Student: Which surface of the target does this binder cover? The target is an RHS repeat-associated core domain protein from Gammaproteobacteria: MASSAANATHITYQGIDSKTGKPYIGYASMQGNKTGAEVLKYRYGGDYSRFAGGAPEVLYTGHGQAGKDTARGLEQLRFEQLGKLEGTANKQNPVGVGNARNKEYIAAADSHLEKQSLSKSTSGPLCNCKPTK

The starting design is a 67-residue minibinder: ESALERKVRQLAEAMGLSPEETKELRPEVKEQFKNEKEDAEEILASGGKVSAYDAEAKEAAEEEEEE

A model of the two together, with the target as the first chain:
């Protein structure tokens, strides 16, 4: 059965949690071809008071199942970059290793980041920047 | 008012939608409830904890399925 993800716009977003001052990384979606701002408005009803400074930043927007896989994977990878539970306001892993889709989500996000790295002329990935060898 | 009608009304107000745009939004919100229910079930199946938002979306989707 086709999932609802096929006809949805999916985002990864990040804001500063107003209670703790720590980053919060999240995922949201909305049926149809929507902008990141529209997806956030669906998720929060236009009330961004939980975030310092208003609406959180949209880090990625994608459509369909591939877009969902990428958005969820990026959510998890960014969560890890920010210091996991201790570095973020998040209360649990967004996509832990116990999630049946973990490998698919992470693979999609890695592929997306690889494409971004190739389209940029300089390094920017999570690892050490390559020396000029 | 149902969870679907409440969500649609809140979005129409937040986005400034016309009555015609609101009408077009309703089926998308209904389908989105199903999508969010699937997300919540994935979290629960992995042993995770759903947020209040995810729990509300799951309940709303189940309510709409009984219509």
């Amino acid at each position: 059965m086709a999932s609802s993800a096929a006809n949805a716009t999916h985002i990864t977003y990040q804001g500063i949690d107003s209670k703790t001052g720590k980053p919060y990384i999240g995922y949201a979606s909305m049926q149809g071809n929507k902008t990141g701002a529209e997806v956030l408005k669906y998720r929060y009803g236009g009330d961004y008071s939980r975030f310092a400074g208003g609406a959180p930043e949209v880090l990625y927007t994608g459509h369909g199942q591939a877009g969902k896989d990428t958005a969820r994977g990026l959510e998890q990878l960014r969560f890890e970059q920010l210091g996991k539970l201790e570095g973020t306001a998040n209360k649990q892993n967004p996509v832990g290793v116990g999630n049946a889709r973990n490998k698919e989500y992470i693979a999609a996000a890695d592929s997306h980041l690889e494409k971004q790295s190739l389209s940029k002329s300089t390094s920017g990935p999570l690892c050490n920047c390559k020396p000029t060898k | 008012e149902s969870a679907l009608e409440r969500k649609v009304r809140q979005l129409a107000e937040a986005m400034g939608l016309s009555p015609e745009e609101t009408k077009e939004l309703r089926p998308e919100v209904k389908e989105q409830f199903k999508n969010e229910k699937e997300d919540a079930e994935e979290i629960l199946a992995s042993g995770g904890k759903v947020s209040a938002y995810d729990a509300e979306a799951k309940e709303a989707a189940e309510e709409e399925e009984e219509e």

Tutor: It covers a helix carrying the target's Lys41 and Tyr42, a strand from Ser29 to Gln31, the positively charged Lys68 and Arg72, and a loop around Asn99. The binder's first two helices make most of the contacts. Every structure and outcome here is a computed prediction, and none is measured in an experiment.

Student: What happens with the replacement D39F?

Tutor: Asp39, on the binder's second helix, forms a salt bridge with the target's Lys68. This candidate ranks far worse and cannot be placed reliably on the target. Phenylalanine probably costs the charge pairing while adding bulk at a polar site.

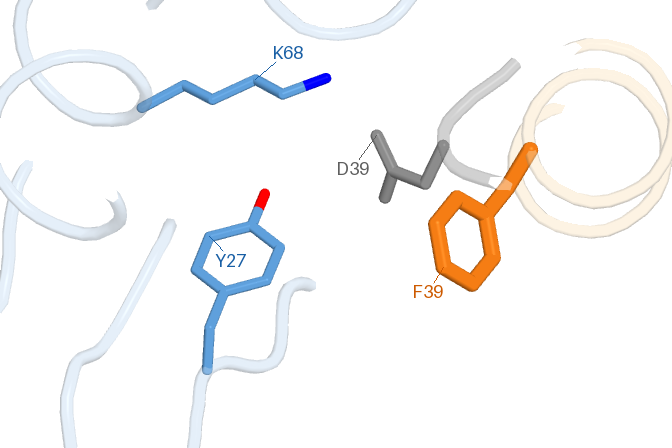
D39F overlaid on the earlier pose near target Tyr27 and Lys68, with the old side chain gray, the new one orange and target residues blue. Dashes in these pictures mark polar contacts in a single prediction; the text follows the consensus of the predictions, so the two can differ.

Student: And E28D, on the same helix?

Tutor: The binder's Glu28 rests against target Gln31 and pairs with target Lys34. The replacement is predicted to be neutral and is not kept. Aspartate still touches Gln31 but loses the salt bridge, suggesting that this pairing contributes little.

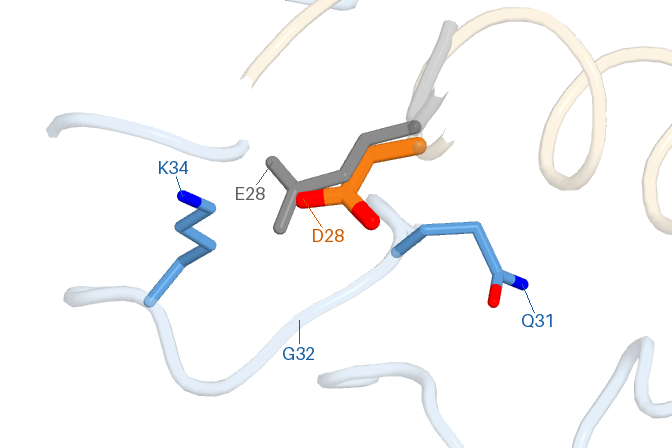
E28D with target Gln31, Gly32 and Lys34.

Student: What about E31D, E36K and E38R together?

Tutor: All sit on the binder's second helix. Glu31 hydrogen-bonds to target Ser4 and touches Gln31, Glu36 lies against target Tyr42, and Glu38 grazes target Ser3 and Ser4. Predicted affinity is much lower, with no dependable binding arrangement. Reversing two negative charges near a target face rich in lysine and arginine may be responsible, but the effects cannot be separated.

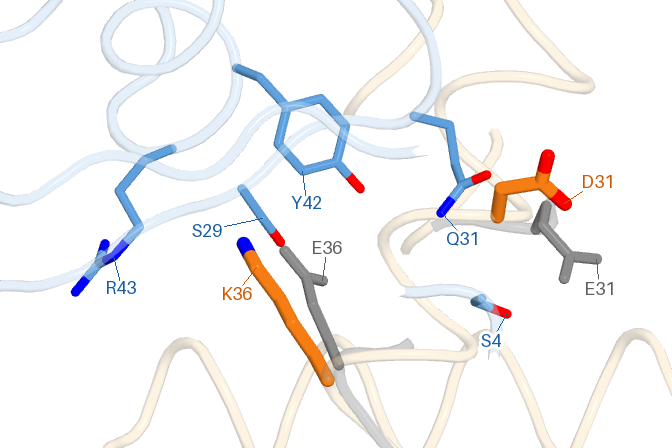
E31D and E36K overlaid on the earlier pose near target Ser4, Gln31 and Tyr42.

Student: How does Q32D fare?

Tutor: Gln32, on the binder's second helix, hydrogen-bonds to the target strand at Ser29 and Gln31, including their backbone, and touches target Met30 and Tyr42. The replacement is predicted to be severely damaging, leaving the binder's position uncertain. Aspartate is shorter and lacks the amide's hydrogen-bond donor, so it probably cannot sustain that network.

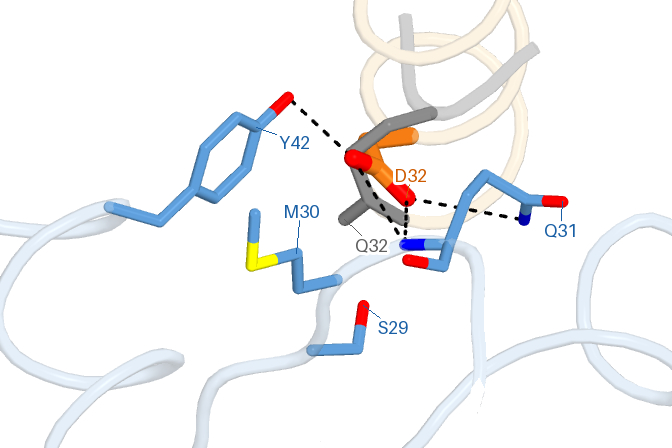
Q32D with target Ser29, Met30, Gln31 and Tyr42.

Student: What does K7L do in the first helix?

Tutor: The binder's Lys7 lies along target Tyr42 and hydrogen-bonds to its backbone. The modelled interaction gets much weaker, and no trustworthy complex emerges. Leucine offers a nonpolar surface but no side-chain hydrogen bond, which may be the important loss.

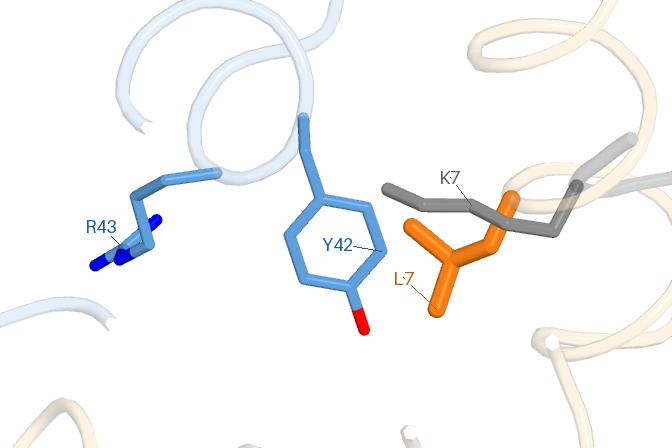
K7L with target Tyr42 and Arg43.

Student: And E42D?

Tutor: From the binder's second helix, Glu42 forms a salt bridge with target Arg72 and hydrogen bonds with target Asn99 and Tyr105. This candidate ranks far worse, without a settled pose. The charge is unchanged, so glutamate's extra reach appears to matter.

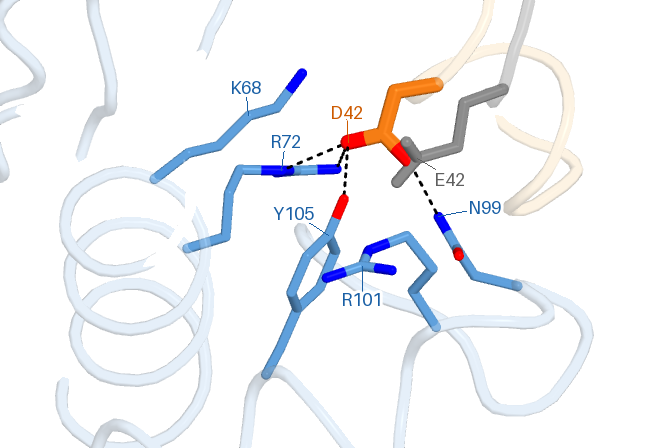
E42D with target Arg72, Asn99 and Tyr105.

Student: What comes of combining L11Q, E31T and Q32S?

Tutor: The binder's Leu11, in the first helix, presses against target Tyr42, while Glu31 bonds to target Ser4 and Gln32 to the target strand. The combination is predicted to be highly deleterious, and its placement is unresolved. Lost nonpolar packing and shortened polar side chains could both contribute.

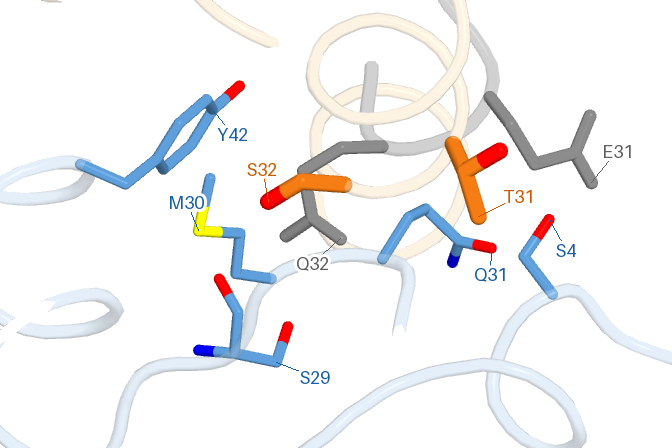
Q32S and E31T overlaid on the earlier pose near target Ser4, Ser29, Gln31 and Tyr42.

Student: How about M15F?

Tutor: Met15, in the binder's first helix, rests on the target's Glu38 and Lys41. The modelled interaction gets stronger, making this the best design so far. Phenylalanine keeps both partners, and its broad ring may cover their carbon chains better. Elsewhere, binder Gln10 and Ala14 now touch target Gly45, binder Gln32 adds a hydrogen bond to target Gln31, and binder Val29 eases off target Tyr42.

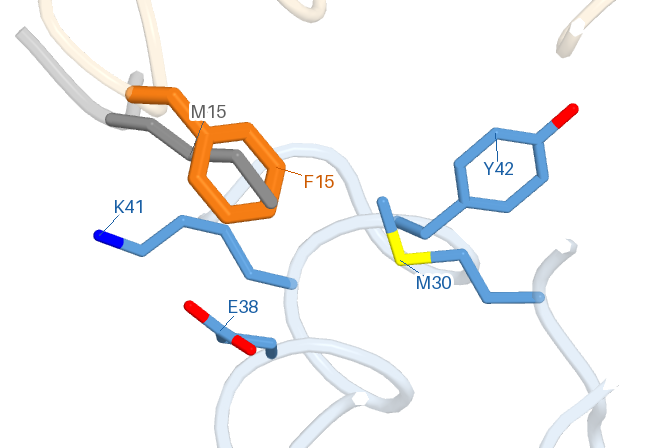
M15F with target Met30, Glu38, Lys41 and Tyr42.

Student: From there, what do L11I, F15M and Q32D do?

Tutor: The binder's Leu11 touches target Tyr42, Phe15 covers target Glu38 and Lys41, and Gln32 bonds to the target strand. Predicted affinity is far lower, and the contacts cannot be read reliably. Q32D is damaging alone and may be explanation enough, so this says little about isoleucine.

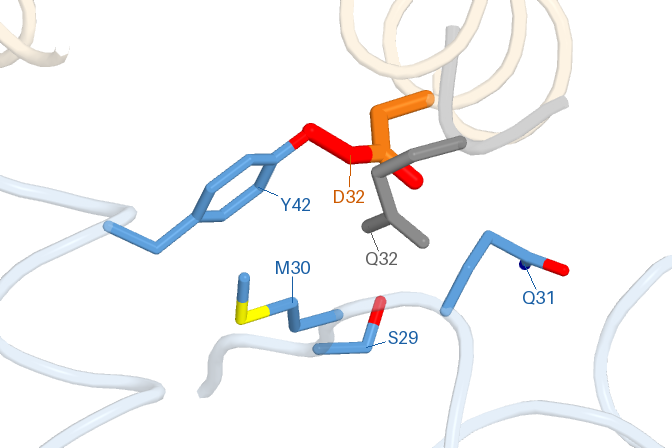
Q32D beside target Ser29, Met30, Gln31 and Tyr42.

Student: And V29I, E42Q and Y53F?

Tutor: The binder's Val29 just brushes target Tyr42, Glu42 bonds to target Asn99 and Tyr105, and Tyr53, in the third helix, leans on target Arg43. The candidate ranks far worse. Binder Ile29 and Phe53 both meet target Tyr42, but Gln42 loses the hydrogen bond to target Asn99. Some first-helix packing also goes, as does the bond from binder Asn35 to target Ser29. Removing a negative charge near target Arg72 is a plausible cause, though not an isolated one.

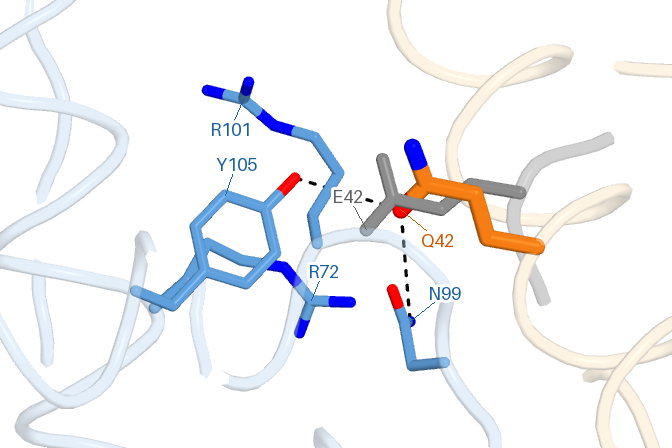
E42Q with target Arg72, Asn99, Arg101 and Tyr105.

Student: What does F15H give?

Tutor: The binder's Phe15 covers target Glu38 and Lys41. With histidine, predicted affinity is lower, so phenylalanine stays. The new ring touches only Lys41, while binder Ala14 loses that same partner and binder Gln10 leaves target Gly45. A smaller, more polar ring probably seats the helix less well.

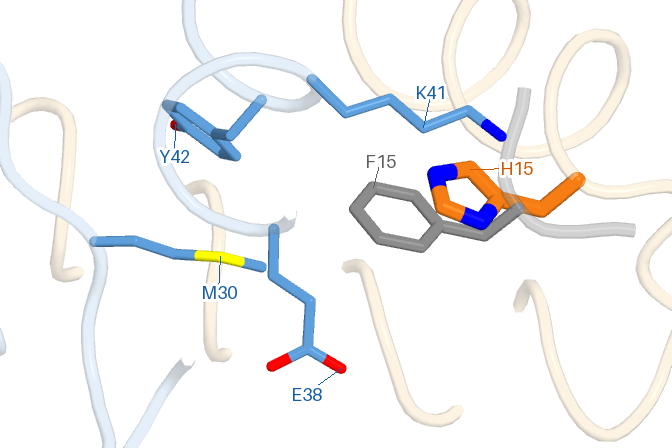
F15H with target Met30, Glu38, Lys41 and Tyr42.

Student: What about E28T, D39F and Y53E?

Tutor: Here the binder's Glu28 only skims target Gln31 and Lys34, Asp39 pairs with target Lys68, and Tyr53 touches target Arg43. The set is predicted to be very damaging, with no credible docking. D39F behaves similarly alone and could account for this.

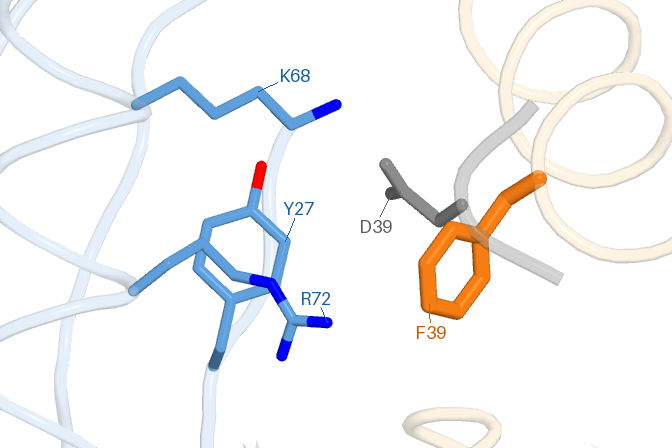
D39F overlaid on the earlier pose near target Tyr27, Lys68 and Arg72.

Student: And N35E?

Tutor: Asn35, on the binder's second helix, touches target Ser4 and hydrogen-bonds to target Ser29. The replacement is predicted to be beneficial and joins M15F in the best design so far. Glutamate gives up Ser29 but keeps Ser4, touches target Ala5 and bonds to its backbone, and forms a salt bridge with target Lys68. Its added length and charge probably suit that lysine.

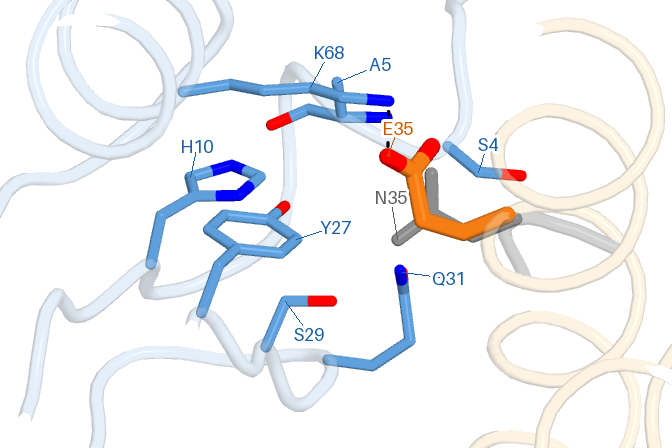
N35E with target Ser4, Ala5, Ser29 and Lys68.

Student: How does F15Q compare with that design?

Tutor: The binder's Phe15 still lies over target Glu38 and Lys41. The modelled interaction gets far weaker. Glutamine instead bonds to the backbone of target Lys91, and binder Ala14 loses its contacts with target Lys41. This suggests that the first helix shifts without a nonpolar anchor.

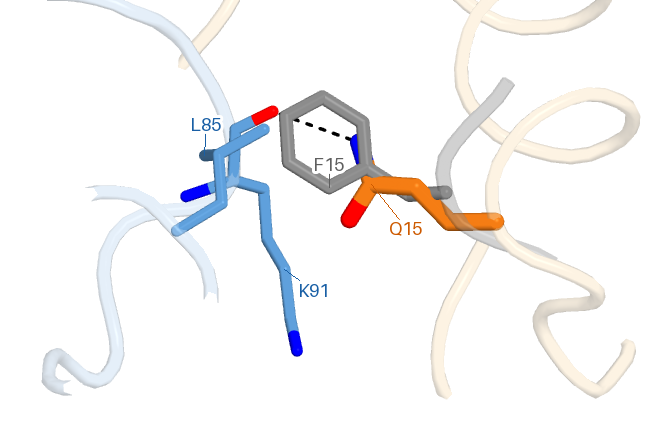
F15Q near target Leu85 and Lys91, with the old binder overlaid on the new pose.

Student: What happens with E31Y, D39L and I43Q?

Tutor: Along the binder's second helix, Glu31 bonds to target Ser4, Asp39 pairs with target Lys68, and Ile43 hardly reaches target Arg72 and Gln92. This candidate ranks much worse and has no reliable bound structure. Losing Asp39 is again a suspect, although the other replacements may contribute.

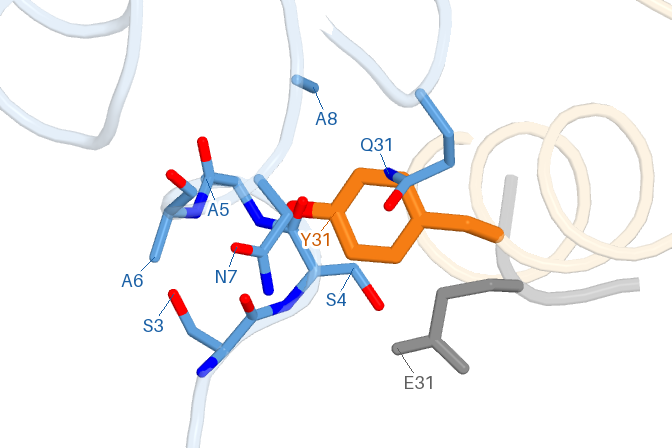
E31Y overlaid on the earlier pose near target Ser3, Ser4, Ala5 and Gln31.

Student: And A3I, E28M and G48Q?

Tutor: The binder's Ala3, in the first helix, has no lasting target contact. Its Glu28 pairs with target Lys34 in this design, and its Gly48, in a loop, grazes target Gln92. The combination is predicted to be advantageous, and all three carry forward.

Binder Met28 nestles against target Met30, Gln31 and Tyr42, while Gln48 rests on target Gln92 and bonds to the backbone of target Asn93. Binder Gln32 also gains packing against target Gln31, and Ile3 stays off the interface. The nonpolar packing, the loop contact or both could explain the gain.

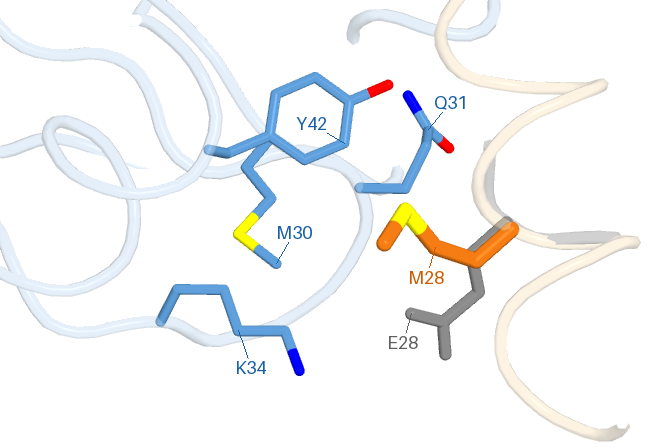
E28M with target Met30, Gln31, Lys34 and Tyr42.

Student: What do E13K, D54E and E67S do?

Tutor: The binder's Glu13 is in the first helix, Asp54 in the third and Glu67 at the chain's end, and none consistently touches the target. Predicted affinity is higher, so this becomes the best design so far. The new residues also make no persistent contact. Binder Gln10 gains a contact with target Gly45, but the interface offers no clear explanation.

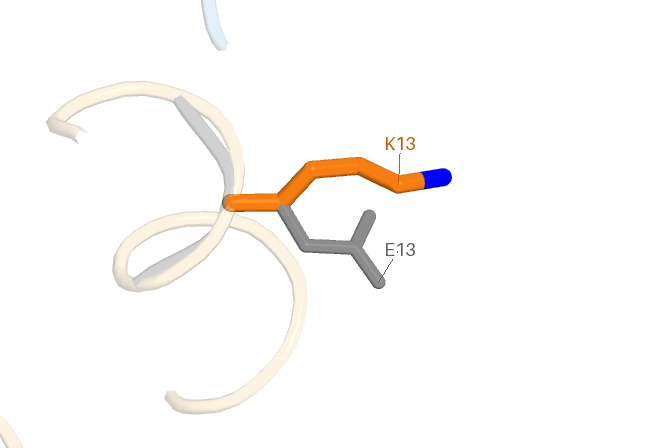
E13K, with no target residue near enough to draw.

Student: How about A14T, E42S and Y53H?

Tutor: The binder's Ala14 touches target Lys41 and Gly45, Glu42 engages target Arg72, Asn99, Arg101 and Tyr105, and Tyr53 leans on target Arg43. The modelled interaction gets much weaker. Thr14 and His53 keep their partners, with threonine adding a bond to the backbone of target Gly45, which binder Gln10 no longer touches. Ser42 retains only a hydrogen bond to target Asn99. That shrunken network is the likeliest cause, in line with E42D, though the replacements act together.

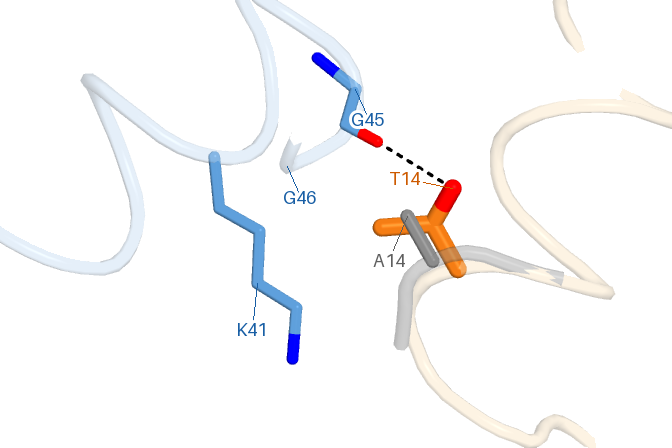
A14T with target Lys41, Gly45 and Gly46.

Student: Which design is best overall?

Tutor: The one carrying A3I, E13K, M15F, E28M, N35E, G48Q, D54E and E67S. It ranks far better than the start, and its interface is predicted with confidence. Its sequence is: ESILERKVRQLAKAFGLSPEETKELRPMVKEQFKEEKEDAEEILASGQKVSAYEAEAKEAAEEEEES

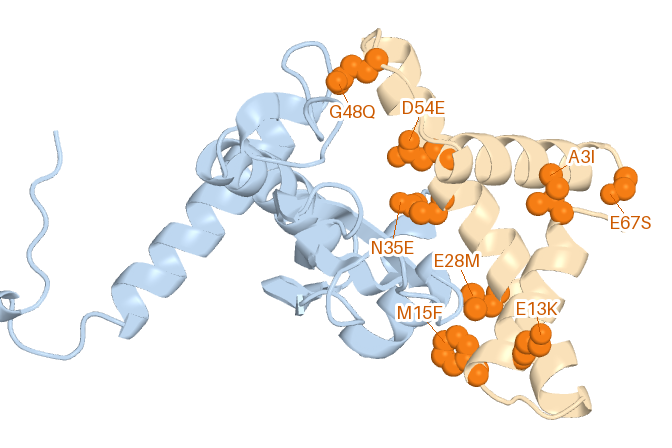
The whole final complex, with the target pale blue, the binder pale orange and side chains that differ from the start as orange spheres.

Student: So what does this target want from a binder?

Tutor: The predictions favor a second helix with well-matched polar side chains: glutamine at binder position 32 for the target strand, glutamate at 35 and aspartate at 39 for target Lys68, and glutamate at 42 to reach target Arg72, Asn99 and Tyr105. In the first helix, they favor lysine at 7 for the backbone of target Tyr42 and a large nonpolar residue at 15, where phenylalanine leads those tried. Methionine at 28 and glutamine at 48 look useful, though their support comes from a combined candidate.

They argue against shortening binder positions 32 or 42 to aspartate, putting nonpolar residues at 7 or 39, and making 15 polar. With less certainty, they also argue against turning the second helix's acidic residues positive.